Nanobody substitutions against a Phlebotomus molybdopterin synthase sulfur carrier subunit

Target sequence: MSDRVQVKVLFFAKCREIAGVSSVLYCVPPRVDRHLLVDEICDKFGFGNIRENLIVAINEQYCSAEAGGVLEIKEGDEIALIPPISGG

Starting nanobody (VHH) sequence: QVQLVESGGGSVQAGGSLRLSCVASGDTSSIKVVGWFRQAPGKEREGVAALDTEYSIIYYADSVKGRFTVSLDNAKNTVYLQMNSLKPEDTALYYCAARRGSRGRFNALELYDYWGQGTQVTVSA

Predicted complex (target, then binder):
């Protein structure tokens, strides 16, 4: 019942433009596969064209490609989706 | 088919609070997103808040974040919009809306299949 936590998902730049909102509240399990979570968000919000280049940060800490697959999430955590910068 | 009936509108002074209710009836099991829109005189209808029950996502327009809270009572098929710290700019006709699909922007009017008649909220300075 209370095995889900509420996190704030932040959208920047192109993600914000596509989503039409700067953030959402998302209720997720406290342990979740990073790739599954990101894929779900991208499918939901239509980020397919930029999915492969998104940088994911949790509480301002970047989740690099070599990071483990499971995220440990607490109530009130912030997950930022940061798209690549346009070349210039 | 789904019917949505809003209630709880009224007049309050700036800084006040109101709670809107939206009761859904009919084939509600097909609904994935329920949300609130508003339209002030001379303006386009805009999204305020929504609940996506399929993905467990809550949306708020930037202008209402921290002041408004949307919630759902499944037992009563009722969605609420708690509006705190109201400002004159919040004056509008508030609509409940529902849709069967959960993809796309929460505030895209064309994605919503069902609409209520609206309830007026007036905030005086």
């Amino acid at each position: 019942m209370s095995d889900r936590v509420q996190v704030k998902v932040l959208f920047f730049a192109k993600c914000r433009e596509i989503a039409g909102v700067s953030s959402v509240l998302y209720c997720v399990p406290p342990r979740v596969d990073r790739h599954l979570l990101v894929d779900e968000i991208c499918d939901k919000f239509g980020f397919g064209n930029i999915r492969e280049n998104l940088i994911v940060a949790i509480n301002e800490q970047y989740c690099s490609a070599e990071a483990g697959g499971v995220l440990e999430i607490k109530e009130g955590d912030e997950i930022a989706l940061i798209p690549p910068i346009s070349g210039g | 088919q789904v019917q949505l009936v809003e209630s709880g509108g009224g007049s309050v002074q700036a800084g006040g609070s109101l709670r809107l209710s939206c009761v859904a009836s009919g084939d509600t099991s097909s609904i994935k997103v329920v949300g609130w829109f508003r339209q002030a005189p001379g303006k386009e209808r805009e999204g305020v808040a929504a609940l996506d029950t399929e993905y467990s996502i809550i949306y708020y327009a930037d202008s209402v974040k921290g002041r408004f809270t949307v919630s759902l009572d499944n037992a009563k098929n009722t969605v609420y919009l708690q509006m705190n710290s109201l400002k004159p700019e919040d004056t509008a006709l508030y609509y409940c809306a529902a849709r069967r699909g959960s993809r796309g922007r929460f505030n895209a009017l064309e994605l919503y299949d069902y609409w209520g008649q609206g309830t007026q909220v007036t905030v005086s300075a």

The site on the target, the sulfur carrier subunit of Phlebotomus molybdopterin synthase, includes a strand spanning S23 to C27, nearby V21, and a helix end carrying K44 and F45. At the start, the binder's CDR2 forms backbone hydrogen bonds with target L25 and C27, its D52 makes a salt bridge with K44, and CDR3 reaches V21 and K44. Numbering is sequential along each chain; residues mentioned below 50 are the target's and the rest are the binder's.

All structures and binding effects here are model predictions, not experimental findings. Each trial modifies the incumbent, the best design so far, and is compared with it.

Trial 1. The verdict on Y59K, F106M and N107S is sharply reduced predicted binding. In the incumbent, Y59 lies against target V24 and F45 and hydrogen bonds to K44, F106 contacts V21, and N107 grazes G20. The variant cannot be placed reliably. Removing two aromatic rings and adding a positive charge near K44 are plausible causes. The starting design stays.

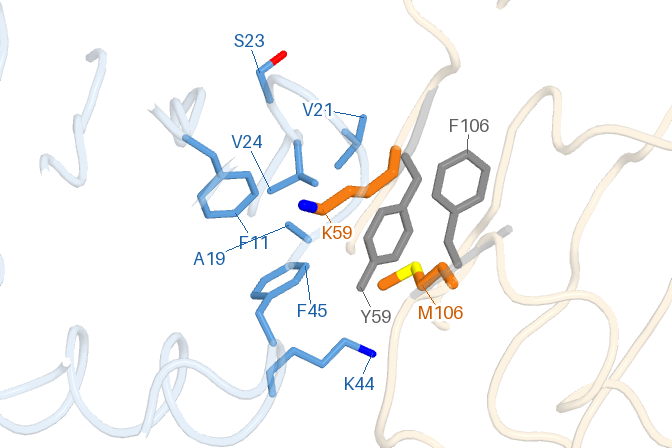
Y59K and F106M overlaid on the earlier pose near target V21, V24, K44 and F45, with old side chains gray, new ones orange and target residues blue. In every panel, a dashed line is a polar contact in that particular model; a bond that most other predictions lack is treated as absent in the text.

Trial 2. G104I and L109E, compared with the incumbent, produce tighter predicted binding. Neither original residue has a lasting target contact, nor does E109. I104, however, rests against target K44 and F45 and forms a backbone hydrogen bond with K44. This new CDR3 anchor probably outweighs a few contacts lost elsewhere, although the substitutions are not tested separately. Both are kept.

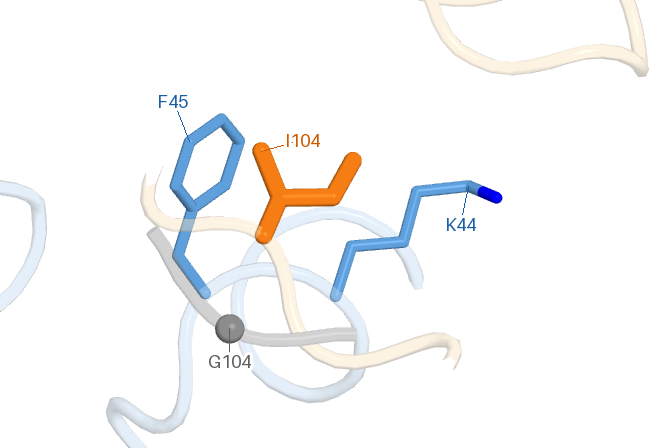
G104I beside target K44 and F45.

Trial 3. The predicted binding outcome for S56T is a gain. This CDR2 residue keeps its backbone hydrogen bond with target C27 and now also lies against Y26. Threonine adds a methyl group and favors extended backbone, both of which likely suit pairing with a target strand. T56 joins the incumbent.

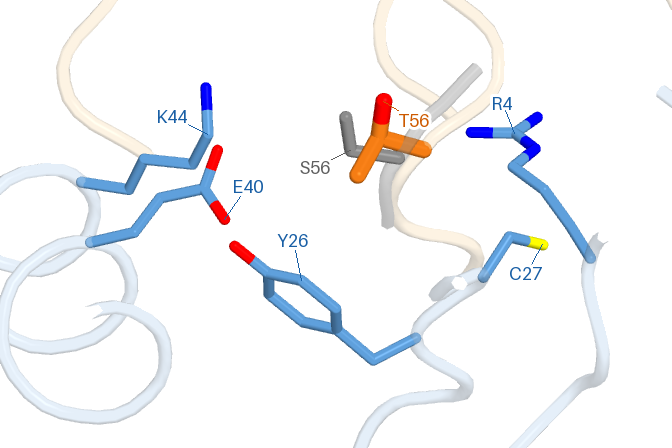
S56T near target R4, Y26 and C27.

Trial 4. It would seem that I57K, Y59W and R103H leave predicted affinity much lower. No dependable pose emerges. In the incumbent, I57 sits among target V24, Y26, K44 and F45, Y59 contacts V21, and R103 contacts F45 and G46. A lysine at 57 would put charge into a largely nonpolar patch beside another lysine, but the other two substitutions may contribute. All are discarded.

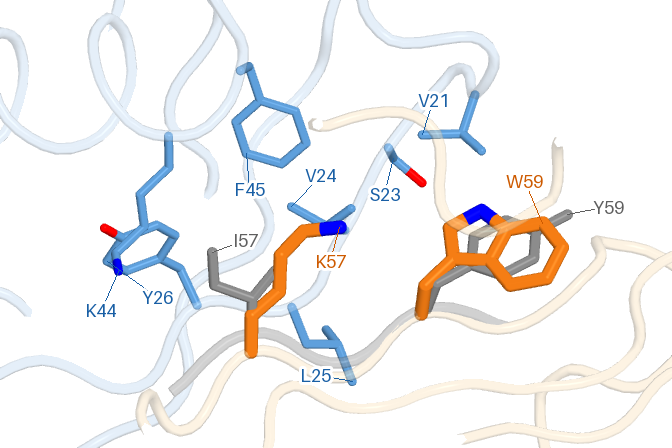
I57K and Y59W overlaid on the earlier pose near target V21, V24, Y26, K44 and F45.

Trial 5. On the matter of Y55F and R103A, predicted binding suffers badly. Position 55 keeps its hydrogen bond to target R4, which uses the binder's backbone. A103 gives up the arginine's contacts with F45 and G46, and neighboring I104 loses its backbone bond to K44. A loosened CDR3 is the likelier explanation. The incumbent stands.

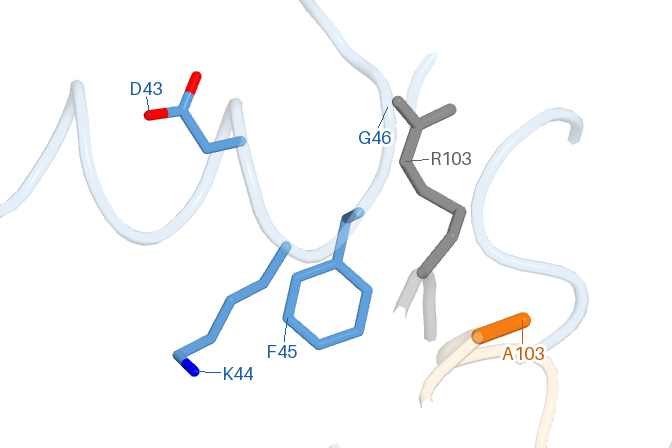
R103A near target D43, K44, F45 and G46.

Trial 6. Note re Y55A, R105K and F106L: together they greatly weaken predicted affinity. The backbone bond from 55 to target R4 again survives. K105 retains only contact with A19, losing the arginine's hydrogen bonds to the I18 and F45 backbones, while L106 no longer holds V24. Lysine has fewer hydrogen bond donors and leucine less reach than the residues they replace, which may explain the loss. None is kept.

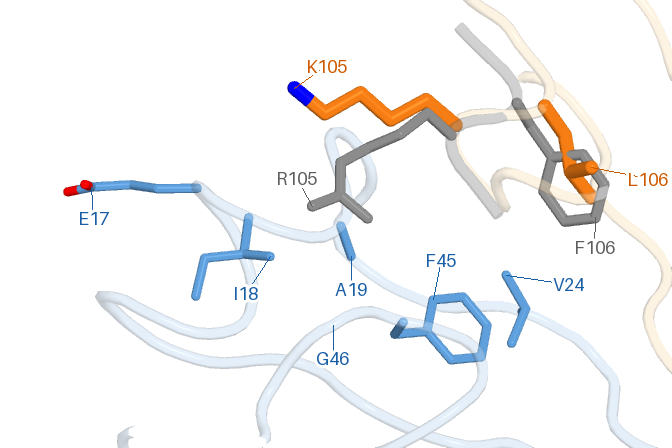
R105K and F106L near target I18, A19, V24 and F45.

Trial 7. The verdict on E54D and I57V is improved predicted binding. E54 only brushes target R4, whereas the shorter D54 forms a salt bridge with K44, and D52 regains its own bridge to that lysine. V57 keeps all four of the isoleucine's partners. Two carboxylates around K44 plausibly drive the gain, though the smaller valine may help them settle there. Both carry forward.

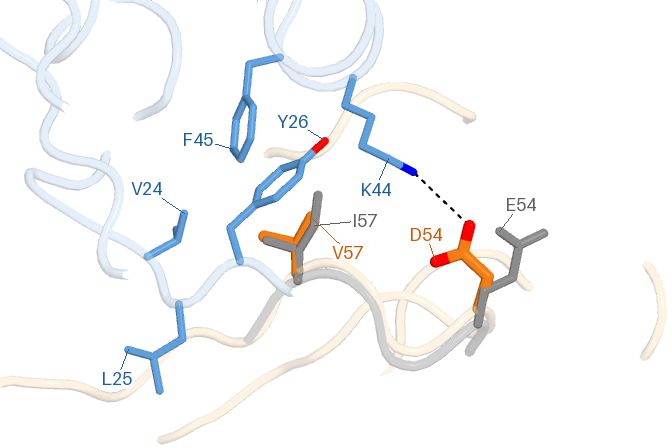
I57V and E54D near target V24, Y26, K44 and F45.

Trial 8. S102G and F106Y, compared with the incumbent, produce much looser predicted binding. Position 102 has only marginal contact with target K44 either way. The ring at 106 shifts from V24 to F45, and the D54 salt bridge and the I104 packing against K44 disappear. The added hydroxyl or the more flexible glycine may rearrange CDR3. The pair is dropped.

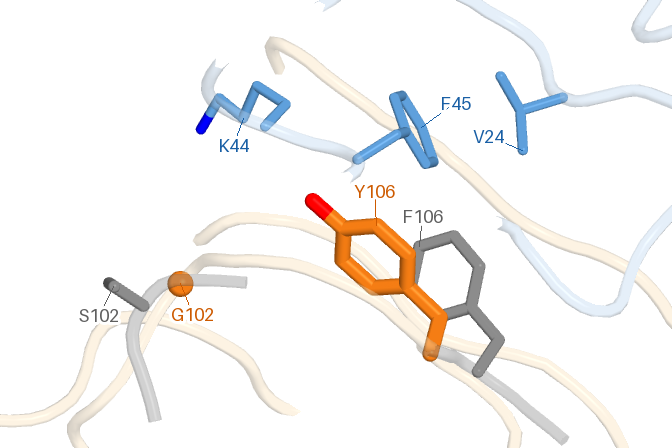
F106Y and S102G near target V24, K44 and F45.

Trial 9. The predicted binding outcome for D52E and Y59T is a loss. E52 still bridges to target K44, and T59 contacts V24 as well as V21. However, D54 loses its salt bridge, T56 leaves K44, and framework Y60 leaves L25. The longer glutamate may disturb the arrangement around K44, and new hydrogen bonds elsewhere apparently do not compensate. The incumbent stays.

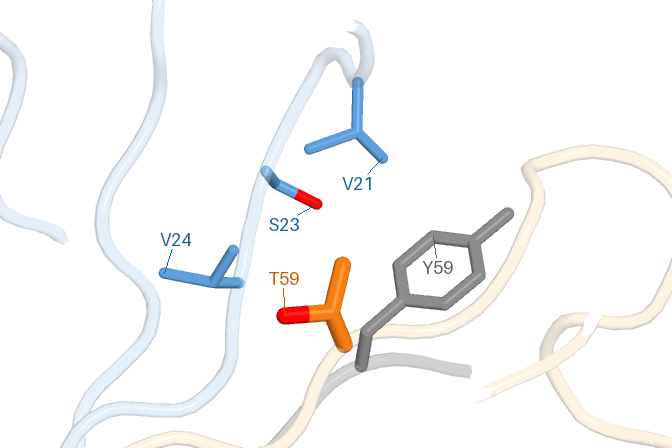
Y59T beside target V21, S23 and V24.

Trial 10. It would seem that I58W and I104S leave predicted affinity far lower. The variant has no trustworthy pose. Both substitutions fall on backbone anchors, I58 pairing with target L25 and I104 with K44. Tryptophan may crowd the strand, while serine offers little nonpolar surface to F45. Neither is retained.

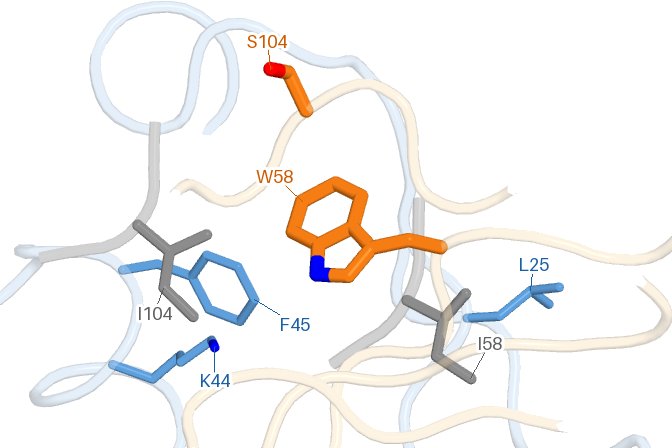
I58W and I104S with target L25, K44 and F45.

Trial 11. On the matter of F106Y and N107L, predicted binding suffers severely. In the incumbent, F106 rests on target V24 and N107 skims G20 and V21; the variant yields no reliable placement. This second setback involving Y106 suggests that its hydroxyl is poorly tolerated, although it is never tested alone. The incumbent holds.

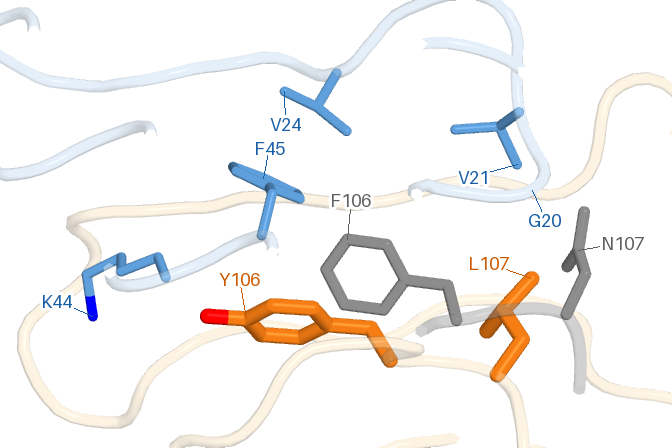
F106Y and N107L with target G20, V21, V24, K44 and F45.

Trial 12. Note re D52L, S102D and F106L: they weaken predicted affinity substantially. L52 touches target K44 but cannot form a salt bridge, and D102 stays too peripheral to replace it. L106 hardly reaches V24, while T56 loses Y26 and V57 loses K44. Both charge pairing and nonpolar packing appear to erode, and the variant is set aside.

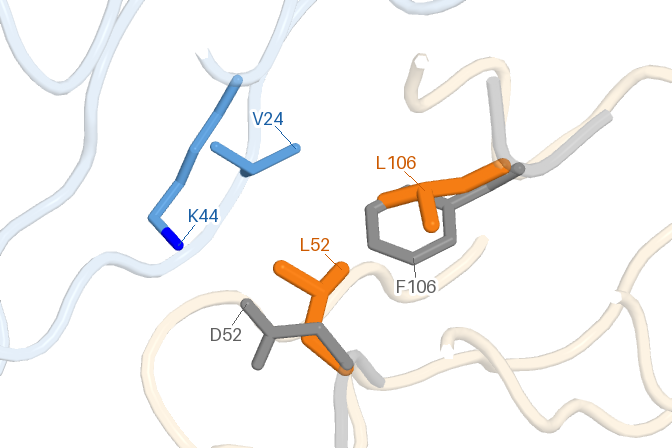
D52L and F106L near target V24 and K44.

Trial 13. The verdict on Y55A, R103T and N107W is improved predicted binding. A55 keeps the backbone bond to target R4, so the tyrosine ring seems dispensable. T103 trades contact with G46 for packing on K44 and a hydrogen bond to its backbone. W107 lies against V21, which the asparagine only grazed, and Y59 adds S23 and V24. The new CDR3 contacts probably matter most, but no single substitution can be credited. All three are kept.

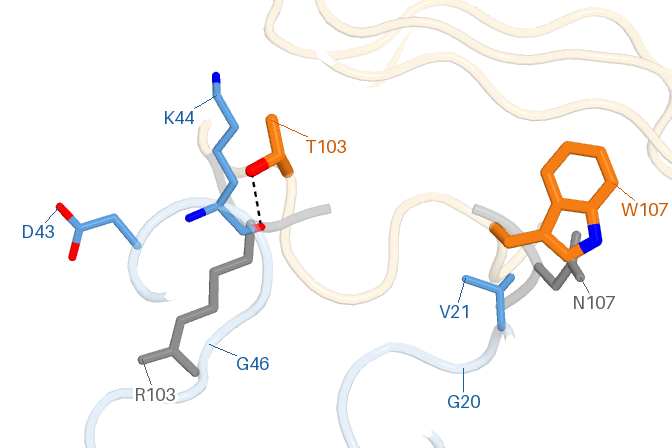
R103T and N107W near target G20, V21, K44 and G46.

Trial 14. I58M, compared with the incumbent, produces looser predicted binding. M58 preserves both the backbone bond and the packing with target L25, so local contacts do not explain the result. CDR3 shifts, gaining contacts with A19 but losing the I104 bond to K44 and the F106 contact with V21. Branched isoleucine may hold the strand pairing more steadily, and it stays.

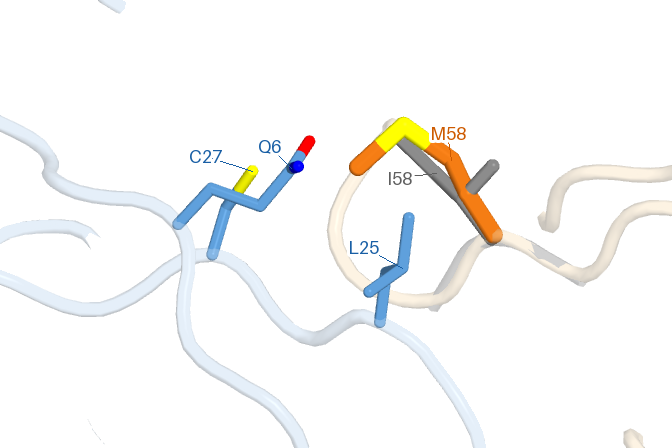
I58M near target Q6, L25 and C27.

Trial 15. The predicted binding outcome for V57Y is a loss. Tyrosine still contacts target V24, Y26 and F45 but not K44. The hydrogen bonds from T56 to R4 and from I104 to K44 also go. The ring is probably too bulky for a site that accommodates valine or isoleucine. V57 remains.

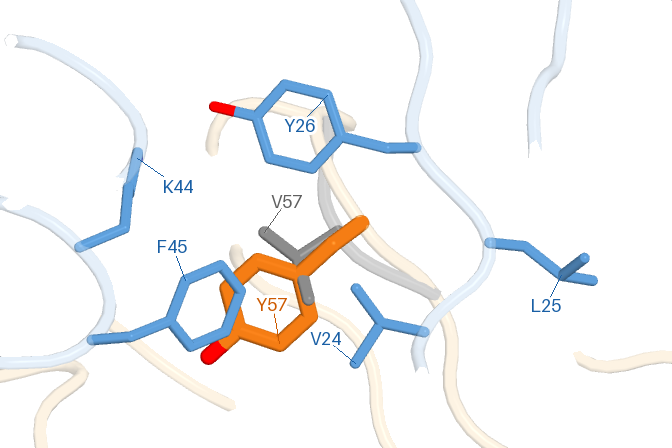
V57Y among target V24, Y26, K44 and F45.

Trial 16. It would seem that I104L leaves predicted affinity much lower. Leucine keeps the backbone bond to target K44 and contact with F45, but packs against K44 in place of G46. T103 loses its hydrogen bond, and F106 loses V21 and F45. Moving the side-chain branch point apparently unsettles the neighboring loop residues. I104 stays.

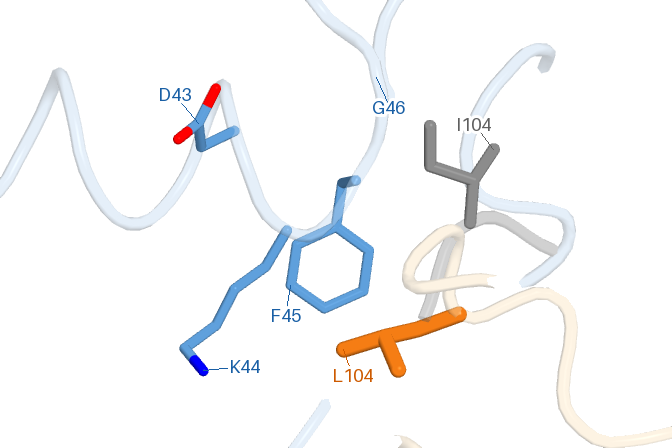
I104L near target D43, K44, F45 and G46.

The best design comes from trial 13 and carries E54D, Y55A, S56T, I57V, R103T, G104I, N107W and L109E. Its modelled interface is confident, and it is predicted to bind far better than the start.

Final sequence: QVQLVESGGGSVQAGGSLRLSCVASGDTSSIKVVGWFRQAPGKEREGVAALDTDATVIYYADSVKGRFTVSLDNAKNTVYLQMNSLKPEDTALYYCAARRGSTIRFWAEELYDYWGQGTQVTVSA

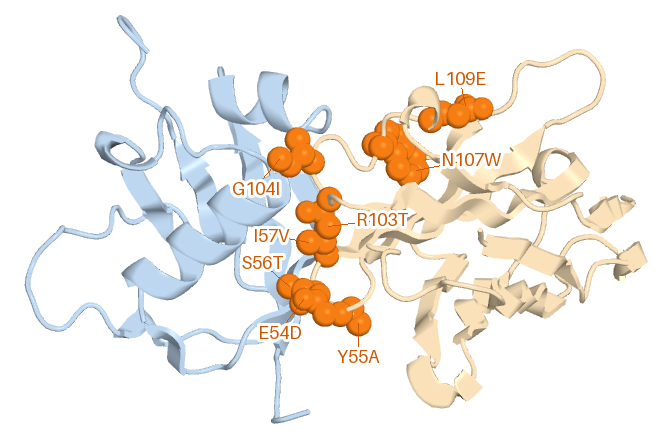
The final complex, with the target pale blue, the binder pale orange and side chains that differ from the start as orange spheres.

Against this target, the predictions favor a CDR2 that pairs with the L25 and C27 backbone through branched residues: threonine at 56 and isoleucine at 58, with a compact aliphatic side chain at 57 between them. Target K44 is the hub, taking salt bridges from aspartates at binder 52 and 54 and hydrogen bonds to its backbone from T103 and I104. The nonpolar surface of V21, V24 and F45 is best covered by binder Y59, I104, F106 and W107, while position 55 seems to need only its backbone.

The clearest things to avoid are leucine at 104, tyrosine at 57 and methionine at 58, each unfavorable alone. With less certainty, since they occur only in combinations, the predictions also disfavor lysine at 57 or 59 and the tested replacements of D52 and F106.